User: The target is an HPt domain-containing protein from Nitrospinota.

Target sequence: MTSLPPTYDEAVALANCDGDDELFREIVEIYLEDSPTIVKNLKQAVMDSDAANIEKFAHALKGASGNICAEPVCDLAQMIERMGRKNELSEVRDVYRKLVKEFIRLKDSLDIMMMRASDLDDQVQ

Starting nanobody (VHH), numbered sequentially: QVQLQESGGGLVQAGGSLRLSCAASGSDSDLYLMGWYRQAPGKQREFVAISIDDETYTAGSVKGRFTISRDNAKNTVYLQMNSLEPEDTAVYYCNVQDIFNRYWGQGTQVTVSA

Predicted structure:
């Protein structure tokens, strides 16, 4: 049976931080703090058919998601960025809907990872 | 702001069934994720089943036995648990998310006796 693809590649993301768990968690915390606003702004740009802002906010989300190796969100953001750059918006709402699903899935995985890390730190104290 | 009302837990013999429900109220925005996690004594909280928009995801350990469903008009998520095993004994937590925030229920005890 087909398993779900991972929302992010933790091993690669941690390796990019030279194995520094605290640095990685700081990057994730910033992502969780900033990315919902980017997604909200992207939604508005999509609803307004604003190609320039579609490209801008999709580019921002792609970059942020790439920093944590979140390939599913990153790939969909890249598709939307290209649609905005080319002003070819006929499918952008459908791809945005898929992006939001993957973003929520990613956010759920990151939240759980951060919650488990906090619990372990408290117990070791 | 968001309030969660959980129900449906209890004590059941192995092989039995339970249906959990969780109704969300007070949300100003769309609830994208609704679902269930569980935590057995001495273990970490683990994913059971979630509904994100029109898709569902179910943990392999309960696939085929547990079914998640959702009534968007009532902002309510359900977990139908069939063929229960003692290893399913845990506190089951309702979990909902909008794009910014995550909300947890108080938890509902499910106990499956041999």
């Amino acid at each position: 049976m087909t398993s779900l693809p991972p929302t992010y590649d933790e091993a690669v993301a941690l390796a990019n931080c030279d194995g520094d768990d605290e640095l990685f968690r700081e990057i994730v915390e910033i992502y969780l703090e900033d990315s919902p606003t980017i997604v909200k702004n992207l939604k508005q740009a999509v609803m307004d058919s604003d190609a320039a802002n579609i490209e801008k906010f999709a580019h921002a989300l792609k970059g942020a998601s790439g920093n944590i190796c979140a390939e599913p969100v990153c790939d969909l953001a890249q598709m939307i960025e290209r649609m905005g750059r080319k002003n070819e918006l006929s499918e952008v709402r459908d791809v945005y809907r898929k992006l939001v699903k993957e973003f929520i899935r990613l956010k759920d995985s990151l939240d759980i990872m951060m919650m488990r890390a906090s619990d372990l730190d408290d117990q070791v104290q | 702001q968001v309030q969660l009302q959980e129900s449906g837990g209890g004590l059941v013999q192995a092989g039995g069934s339970l249906r959990l429900s969780c109704a969300a109220s007070g949300s100003d925005s769309d609830l994208y994720l609704m679902g269930w996690y569980r935590q057995a004594p001495g273990k970490q909280r683990e994913f059971v089943a979630i509904s994100i928009d029109d898709e569902t995801y179910t943990a392999g350990s309960v696939k085929g036995r547990f079914t998640i469903s959702r009534d968007n008009a009532k902002n309510t998520v359900y977990l139908q648990m069939n063929s229960l095993e003692p290893e399913d004994t845990a506190v089951y937590y309702c979990n909902v998310q909008d794009i910014f925030n995550r909300y947890w229920g108080q938890g509902t005890q499910v106990t499956v006796s041999a």

Reply: All structures here are computed, so every effect on binding is a prediction rather than a measurement.

User: Would L33Y/E55D/N101K be a stronger or a weaker candidate than the starting design, our first reference?

Reply: Weaker, the predictions suggest. In the reference, the binder's Leu33 rests against the target's Ile104 and Asp108, while the other edited residues only graze the target. The variant has no reliable pose. A bulky tyrosine may fit poorly there, but the edits cannot be judged separately.

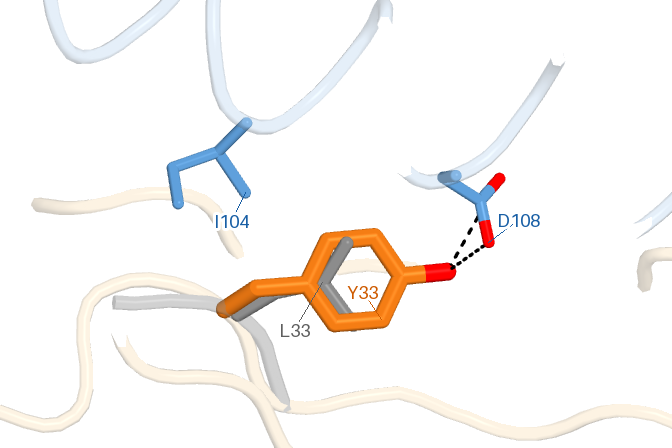
L33Y beside the target's Ile104 and Asp108, with the old side chain gray, the new one orange and target residues blue. Throughout, dashed lines are the polar contacts of just the one model drawn; a bond that most other predictions lack is treated as absent in the text.

User: True or false: D53L/D54T/I99P binds less tightly than the reference.

Reply: True, it is predicted to bind less tightly. The binder's Asp53 and Asp54 form salt bridges with the target's Lys101, and its Ile99 contacts Val39 and Phe103. The edits remove those charges and constrain the CDR3 backbone with proline. No dependable pose emerges to show which matters most.

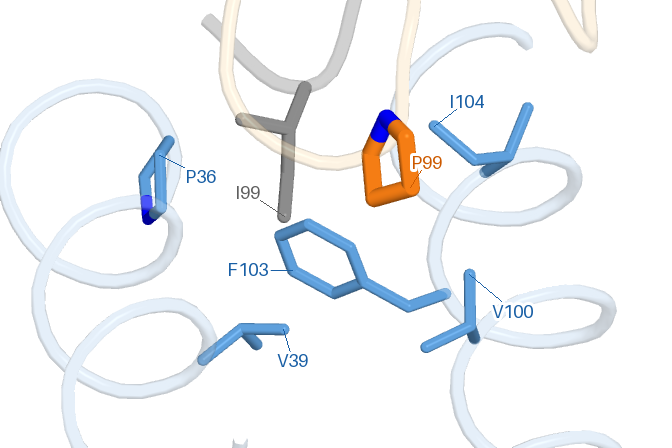
I99P near the target's Val39 and Phe103.

User: Is D98R/I99K a poorer binder than the reference?

Reply: Yes, a poorer one by prediction, with an uncertain pose. The binder's Asp98 only brushes the target, but its Ile99 lies against the hydrophobic Val39 and Phe103, plausibly a costly place for lysine's charge.

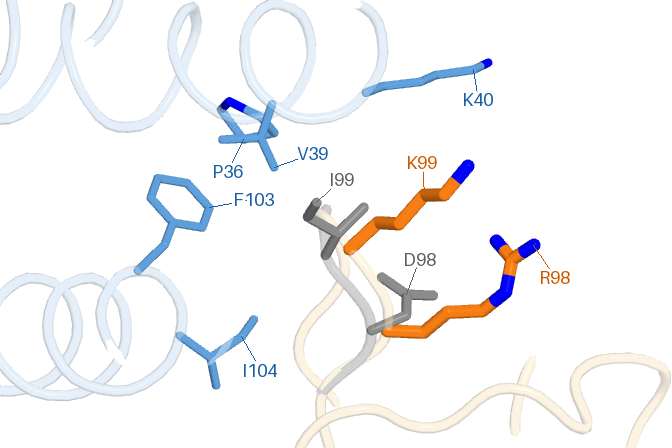
D98R/I99K laid onto the earlier pose, near the target's Val39, Phe103 and Ile104.

User: Were the binder to carry Q97N, how would it fare?

Reply: Likely better, and it becomes the reference. In CDR3, Gln97 hydrogen bonds to the target's Asp108; the shorter Asn97 keeps that bond and adds Lys107. The binder's Asp98 backbone also engages Lys107, and Leu31 replaces Tyr32 against the target's Val100. An amide can both donate and accept hydrogen bonds, and the shorter one seems to fit these oppositely charged neighbors better.

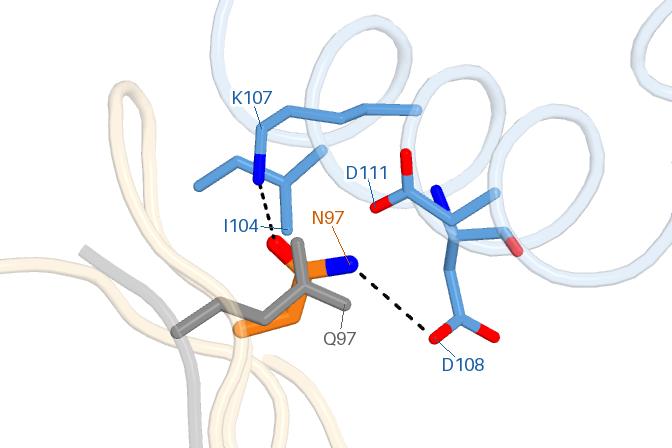
Q97N with the target's Lys107 and Asp108.

User: Describe how T56I/N95F/N97G binds compared with the reference.

Reply: It is predicted to bind far more weakly and cannot be placed with confidence. Glycine lacks the amide that links the binder's Asn97 to the target's Lys107 and Asp108, and phenylalanine adds bulk where Asn95 skims Asp108. Either could hurt. The binder's Thr56 has no lasting contact to lose.

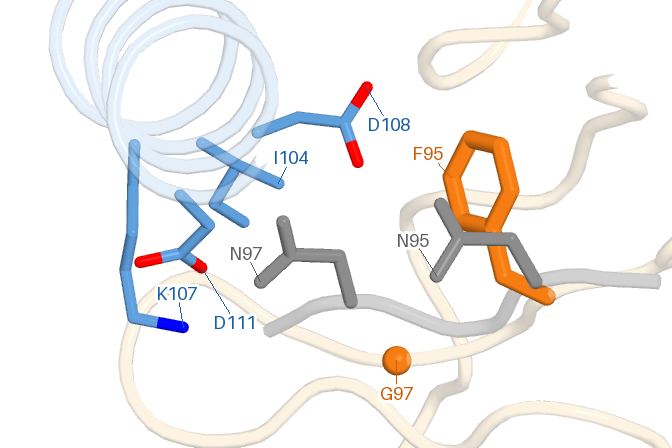
N95F and N97G laid onto the earlier pose, near the target's Lys107 and Asp108.

User: Would L33F/Y57K/N97S be a stronger or a weaker candidate?

Reply: Much weaker in the model, with no trustworthy pose. Besides changing Asn97, it again puts a ring at binder position 33. It also replaces Tyr57, which lies against the target's Leu4, Pro5 and Arg105, with a lysine that Arg105 might repel. The blame cannot be divided.

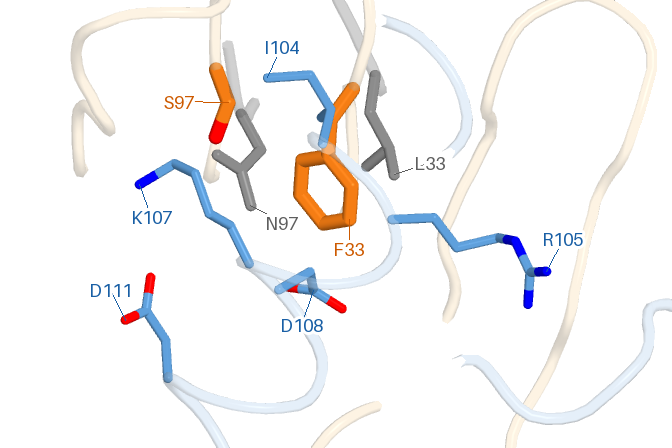
L33F and N97S near the target's Ile104, Lys107 and Asp108.

User: True or false: D28L/N101L binds less tightly than the reference.

Reply: False; it is predicted to bind more tightly and becomes the reference. Binder position 28 makes no persistent contact either way, and position 101 keeps its backbone hydrogen bond to the target's Lys107. Elsewhere, the binder's Leu31 gains contact with Ile104, and Ile99 with Phe103, so any benefit may be indirect.

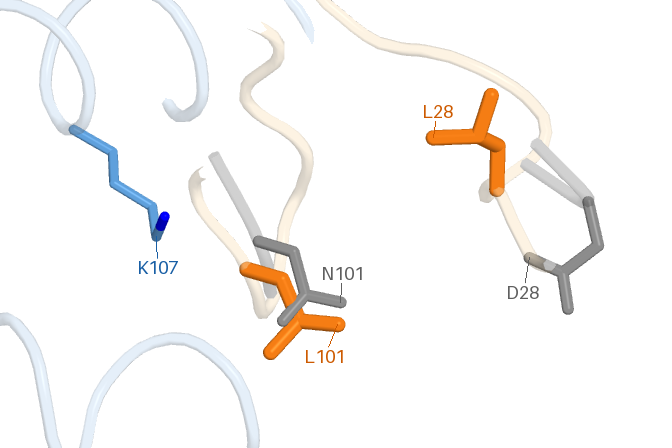
D28L/N101L, shown with the target's Lys107.

User: Is I50L/D53E/N97R a poorer binder?

Reply: Yes, it is predicted to be poorer. The binder's Leu50 stays peripheral, and Glu53 keeps the salt bridges to the target's Arg97 and Lys101. The binder's new Arg97 pairs with Asp111, but gives up asparagine's hydrogen bonds to Lys107 and Asp108 and brings positive charge close to Lys107. That trade may be the cost.

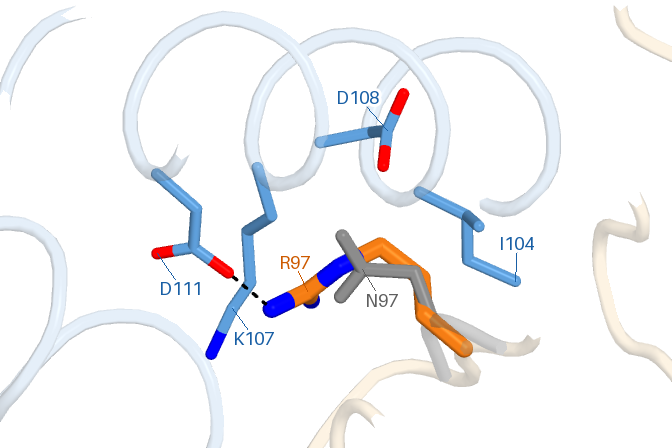
N97R among the target's Lys107, Asp108 and Asp111.

User: Were the binder to carry D53L/Y57D/N97S, how would it fare?

Reply: Likely on par with the reference, which stays. The binder's Leu53 loses the salt bridges but still touches the target's Lys101, Asp57 retains only Leu4, and Ser97 bonds only to Asp108. The binder's Gln44 gains a hydrogen bond to the Arg116 backbone, yet the contacts do not really explain why so many losses are tolerated.

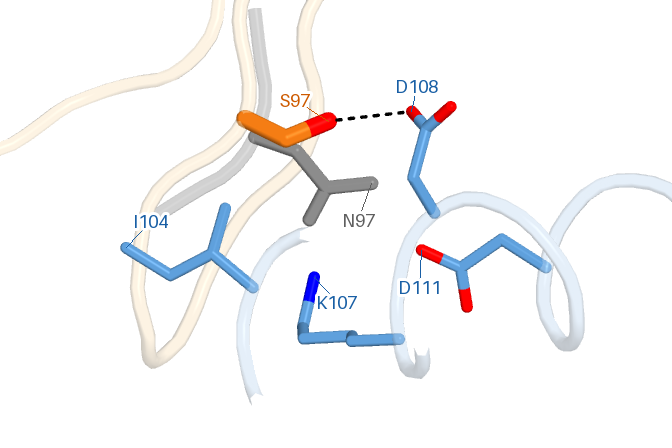
N97S with the target's Lys107, Asp108 and Asp111.

User: Describe how D53Y/F100K/L101S binds.

Reply: Far more weakly than the reference, by prediction, and without a settled pose. The binder loses Asp53's charge and the Phe100 ring, which rests on the target's Pro36, Thr37 and Lys40; position 101 bonds through its backbone. Since the previous step tolerates losing Asp53, lysine beside Lys40 is a reasonable suspect, though tyrosine's bulk could also matter.

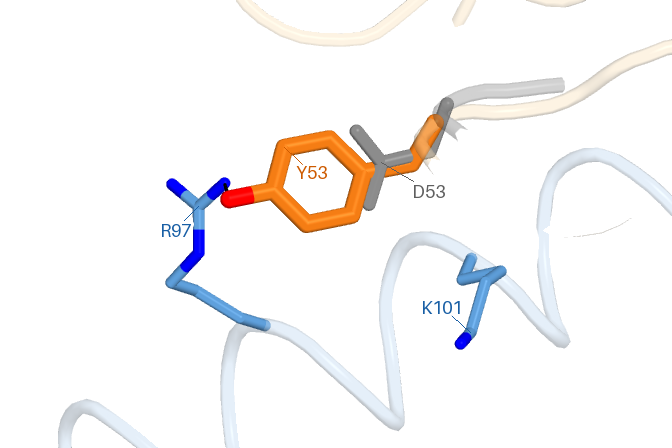
D53Y near the target's Arg97 and Lys101.

User: Would E55D alone be a stronger or a weaker candidate?

Reply: Neither; it is predicted to be about equivalent, so the reference stays. Both acids at this CDR2 position form a salt bridge with the target's Lys101, whose flexible side chain presumably accommodates either length.

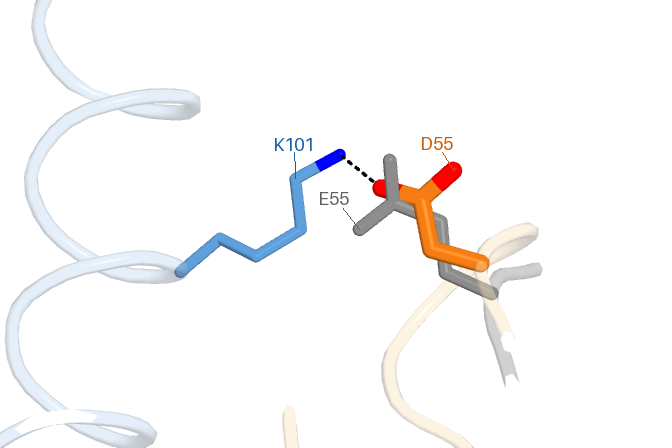
E55D with the target's Lys101.

User: True or false: L31I/E55D/T58I binds less tightly than the reference.

Reply: False; tighter binding is predicted, and all these edits carry forward. In CDR1, Leu31 touches the target's Val100, Lys101 and Ile104, whereas Ile31 sits against Arg97 and Val100. The binder's Ile58 and Gly60 gain backbone hydrogen bonds to the target's Ser3. Since E55D alone is neutral, the gain probably comes from one or both isoleucines.

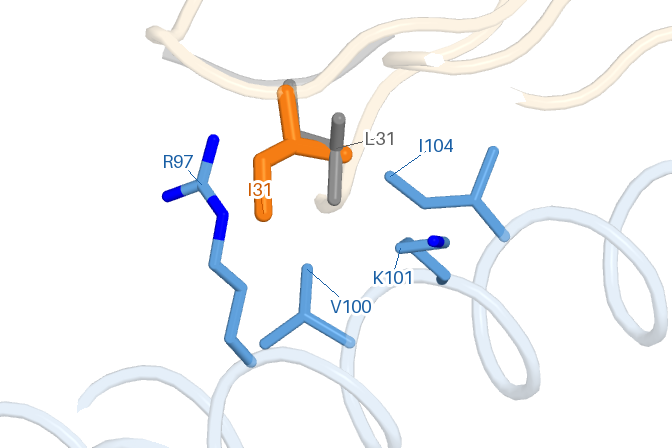
L31I among the target's Arg97, Val100, Lys101 and Ile104.

User: Is L28D/D55E/N97Q a poorer binder?

Reply: Yes, far poorer in the prediction. Binder position 28 stays out of contact and Glu55 keeps its salt bridge. Gln97 bonds to the target's Lys107 and Asp108, but the binder's Ile31 leaves Arg97 and Val100 as Tyr32 moves in. This roughly reverses the Q97N rearrangement, suggesting that the longer amide alters how CDR1 sits.

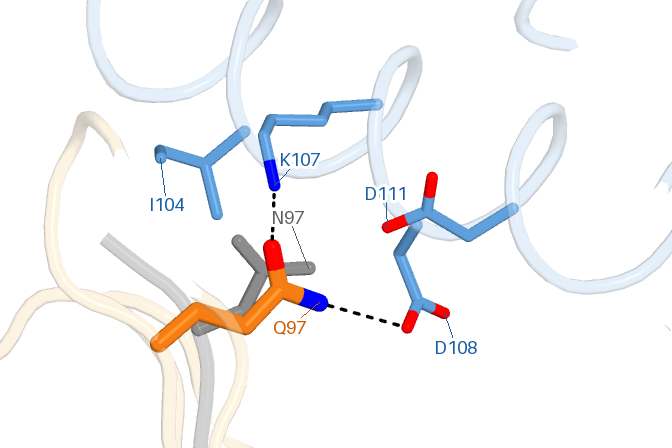
N97Q near the target's Ile104, Lys107 and Asp108.

User: Were the binder to carry only D53E, how would it fare?

Reply: Likely level with the reference, which is kept. Like aspartate, the binder's Glu53 forms salt bridges with the target's Arg97 and Lys101, so length seems to matter little here.

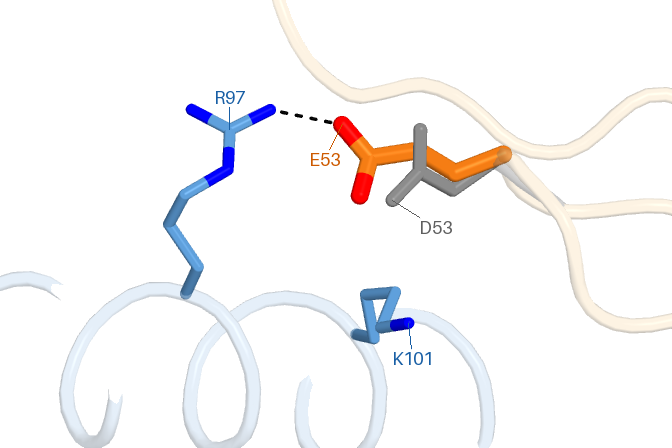
D53E with the target's Arg97 and Lys101.

User: Describe how I58T/N97Q binds.

Reply: It is expected to bind more weakly than the reference. The binder's Gln97 still bonds to the target's Lys107, but the neighboring Asp98 backbone no longer does. With Thr58, the backbone bonds to the target's Ser3 also disappear. Either edit could contribute, and the result again fits a preference for asparagine over glutamine.

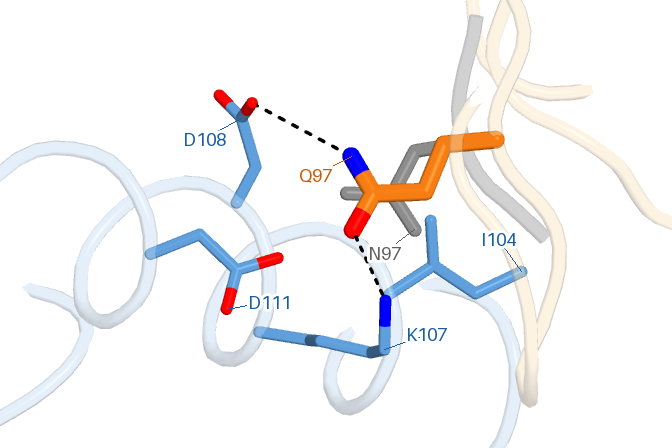
N97Q beside the target's Lys107 and Asp108.

User: Would I31F/A59P/N97D be a stronger or a weaker candidate?

Reply: Much weaker, as modeled. The binder's Phe31 keeps isoleucine's partners, Arg97 and Val100. Its Asp97 forms a salt bridge with the target's Lys107, but places negative charge near Asp108 and Asp111. Pro59 makes no stable contact, and the adjacent Ile58 loses its bond to the target's Ser3. Repulsion and backbone strain are both possible causes.

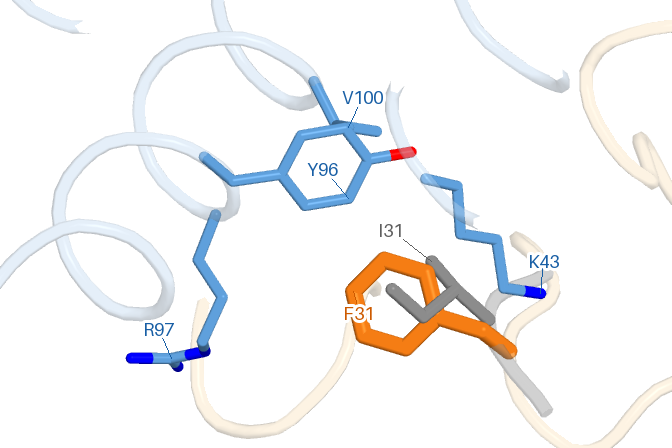
I31F near the target's Arg97 and Val100, with the old binder laid onto the new pose.

User: True or false: S29D/Y32N/L101G binds less tightly than the reference.

Reply: False; it is predicted to bind more tightly and becomes the reference. Binder positions 29 and 32 have little or no contact before or after. Leu101 only grazes the target's Lys107, whereas Gly101 bonds to it through the backbone. The binder's Arg102 gains contact with Leu32 and Lys107, and Trp104 bonds to Asp111. Glycine may let CDR3 settle closer, though its contribution is not isolated.

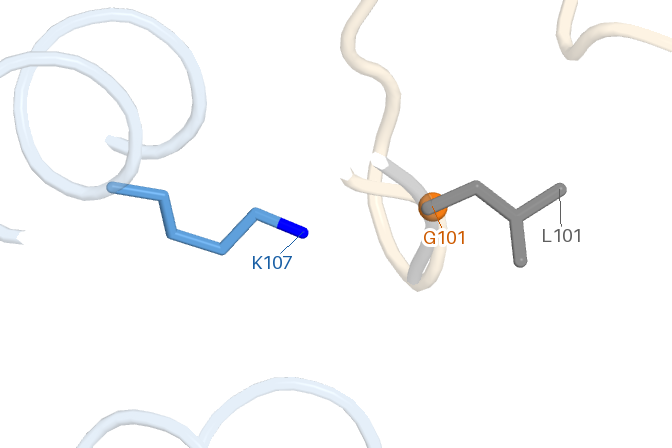
L101G with the target's Lys107.

User: Is I31V/I50L/I52E a poorer binder?

Reply: Yes, it is predicted to be far poorer, and the pose shifts. The binder's Val31 loses the target's Arg97, and Leu50 loses Leu4. Where Ile52 spans Lys101, Ile104 and Arg105, Glu52 touches only Lys101. The binder's Leu33 and Tyr37 also lose their contact and hydrogen bond, respectively, with Asp108. Despite its basic neighbors, position 52 may need a hydrophobic side chain.

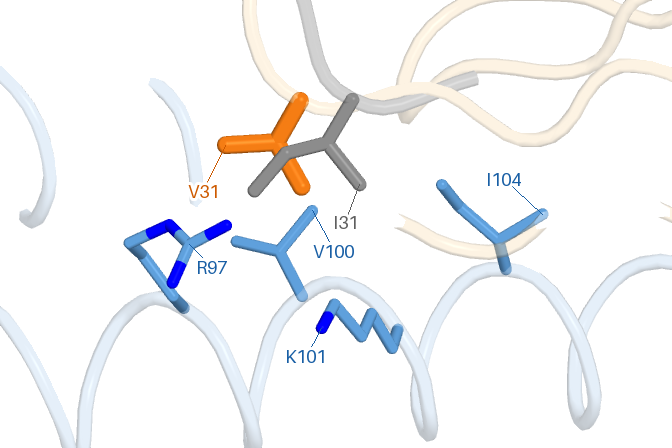
I31V near the target's Arg97, Val100 and Lys101.

User: Which design comes out best overall?

Reply: The S29D/Y32N/L101G variant, which has a confidently modeled interface and is predicted to bind far better than the start. Altogether it carries D28L/S29D/L31I/Y32N/E55D/T58I/Q97N/N101G.

Final sequence: QVQLQESGGGLVQAGGSLRLSCAASGSLDDINLMGWYRQAPGKQREFVAISIDDDTYIAGSVKGRFTISRDNAKNTVYLQMNSLEPEDTAVYYCNVNDIFGRYWGQGTQVTVSA

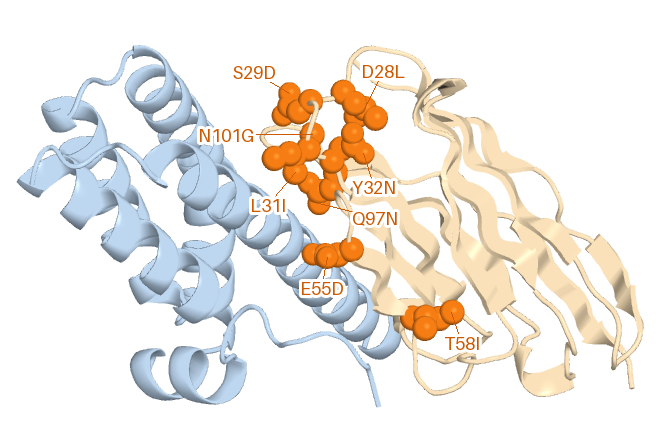
The final complex, with the target pale blue, the binder pale orange and side chains that differ from the start as orange spheres.

User: What does this target want from a binder?

Reply: The predictions favor a small, neutral polar residue at binder position 97, beside the target's Lys107 and Asp108. Asparagine has the clearest support, from a single edit, and serine is tolerated in one combination. CDR3 backbone bonds to Lys107 accompany that choice, with glycine at 101 in the best design.

They also favor hydrophobic coverage: the binder's Ile31, Leu33 and Ile52 along the helix bearing Val100 and Ile104, and its Ile99 and Phe100 around Pro36. Acids at binder positions 53 to 55 complement the target's Arg97 and Lys101, with either length accepted at 53 and 55, and the charge at 53 apparently dispensable. Tyr37, Arg102 and Trp104 of the binder, never edited, engage Asp108 and Asp111, while its framework covers Ile112 and Met115.

The predictions disfavor glutamine at binder position 97. On the less certain evidence of combined edits, they also argue against charge or glycine there, rings at 33, glutamate at 52, proline at 59 or 99, and lysine at 99 or 100.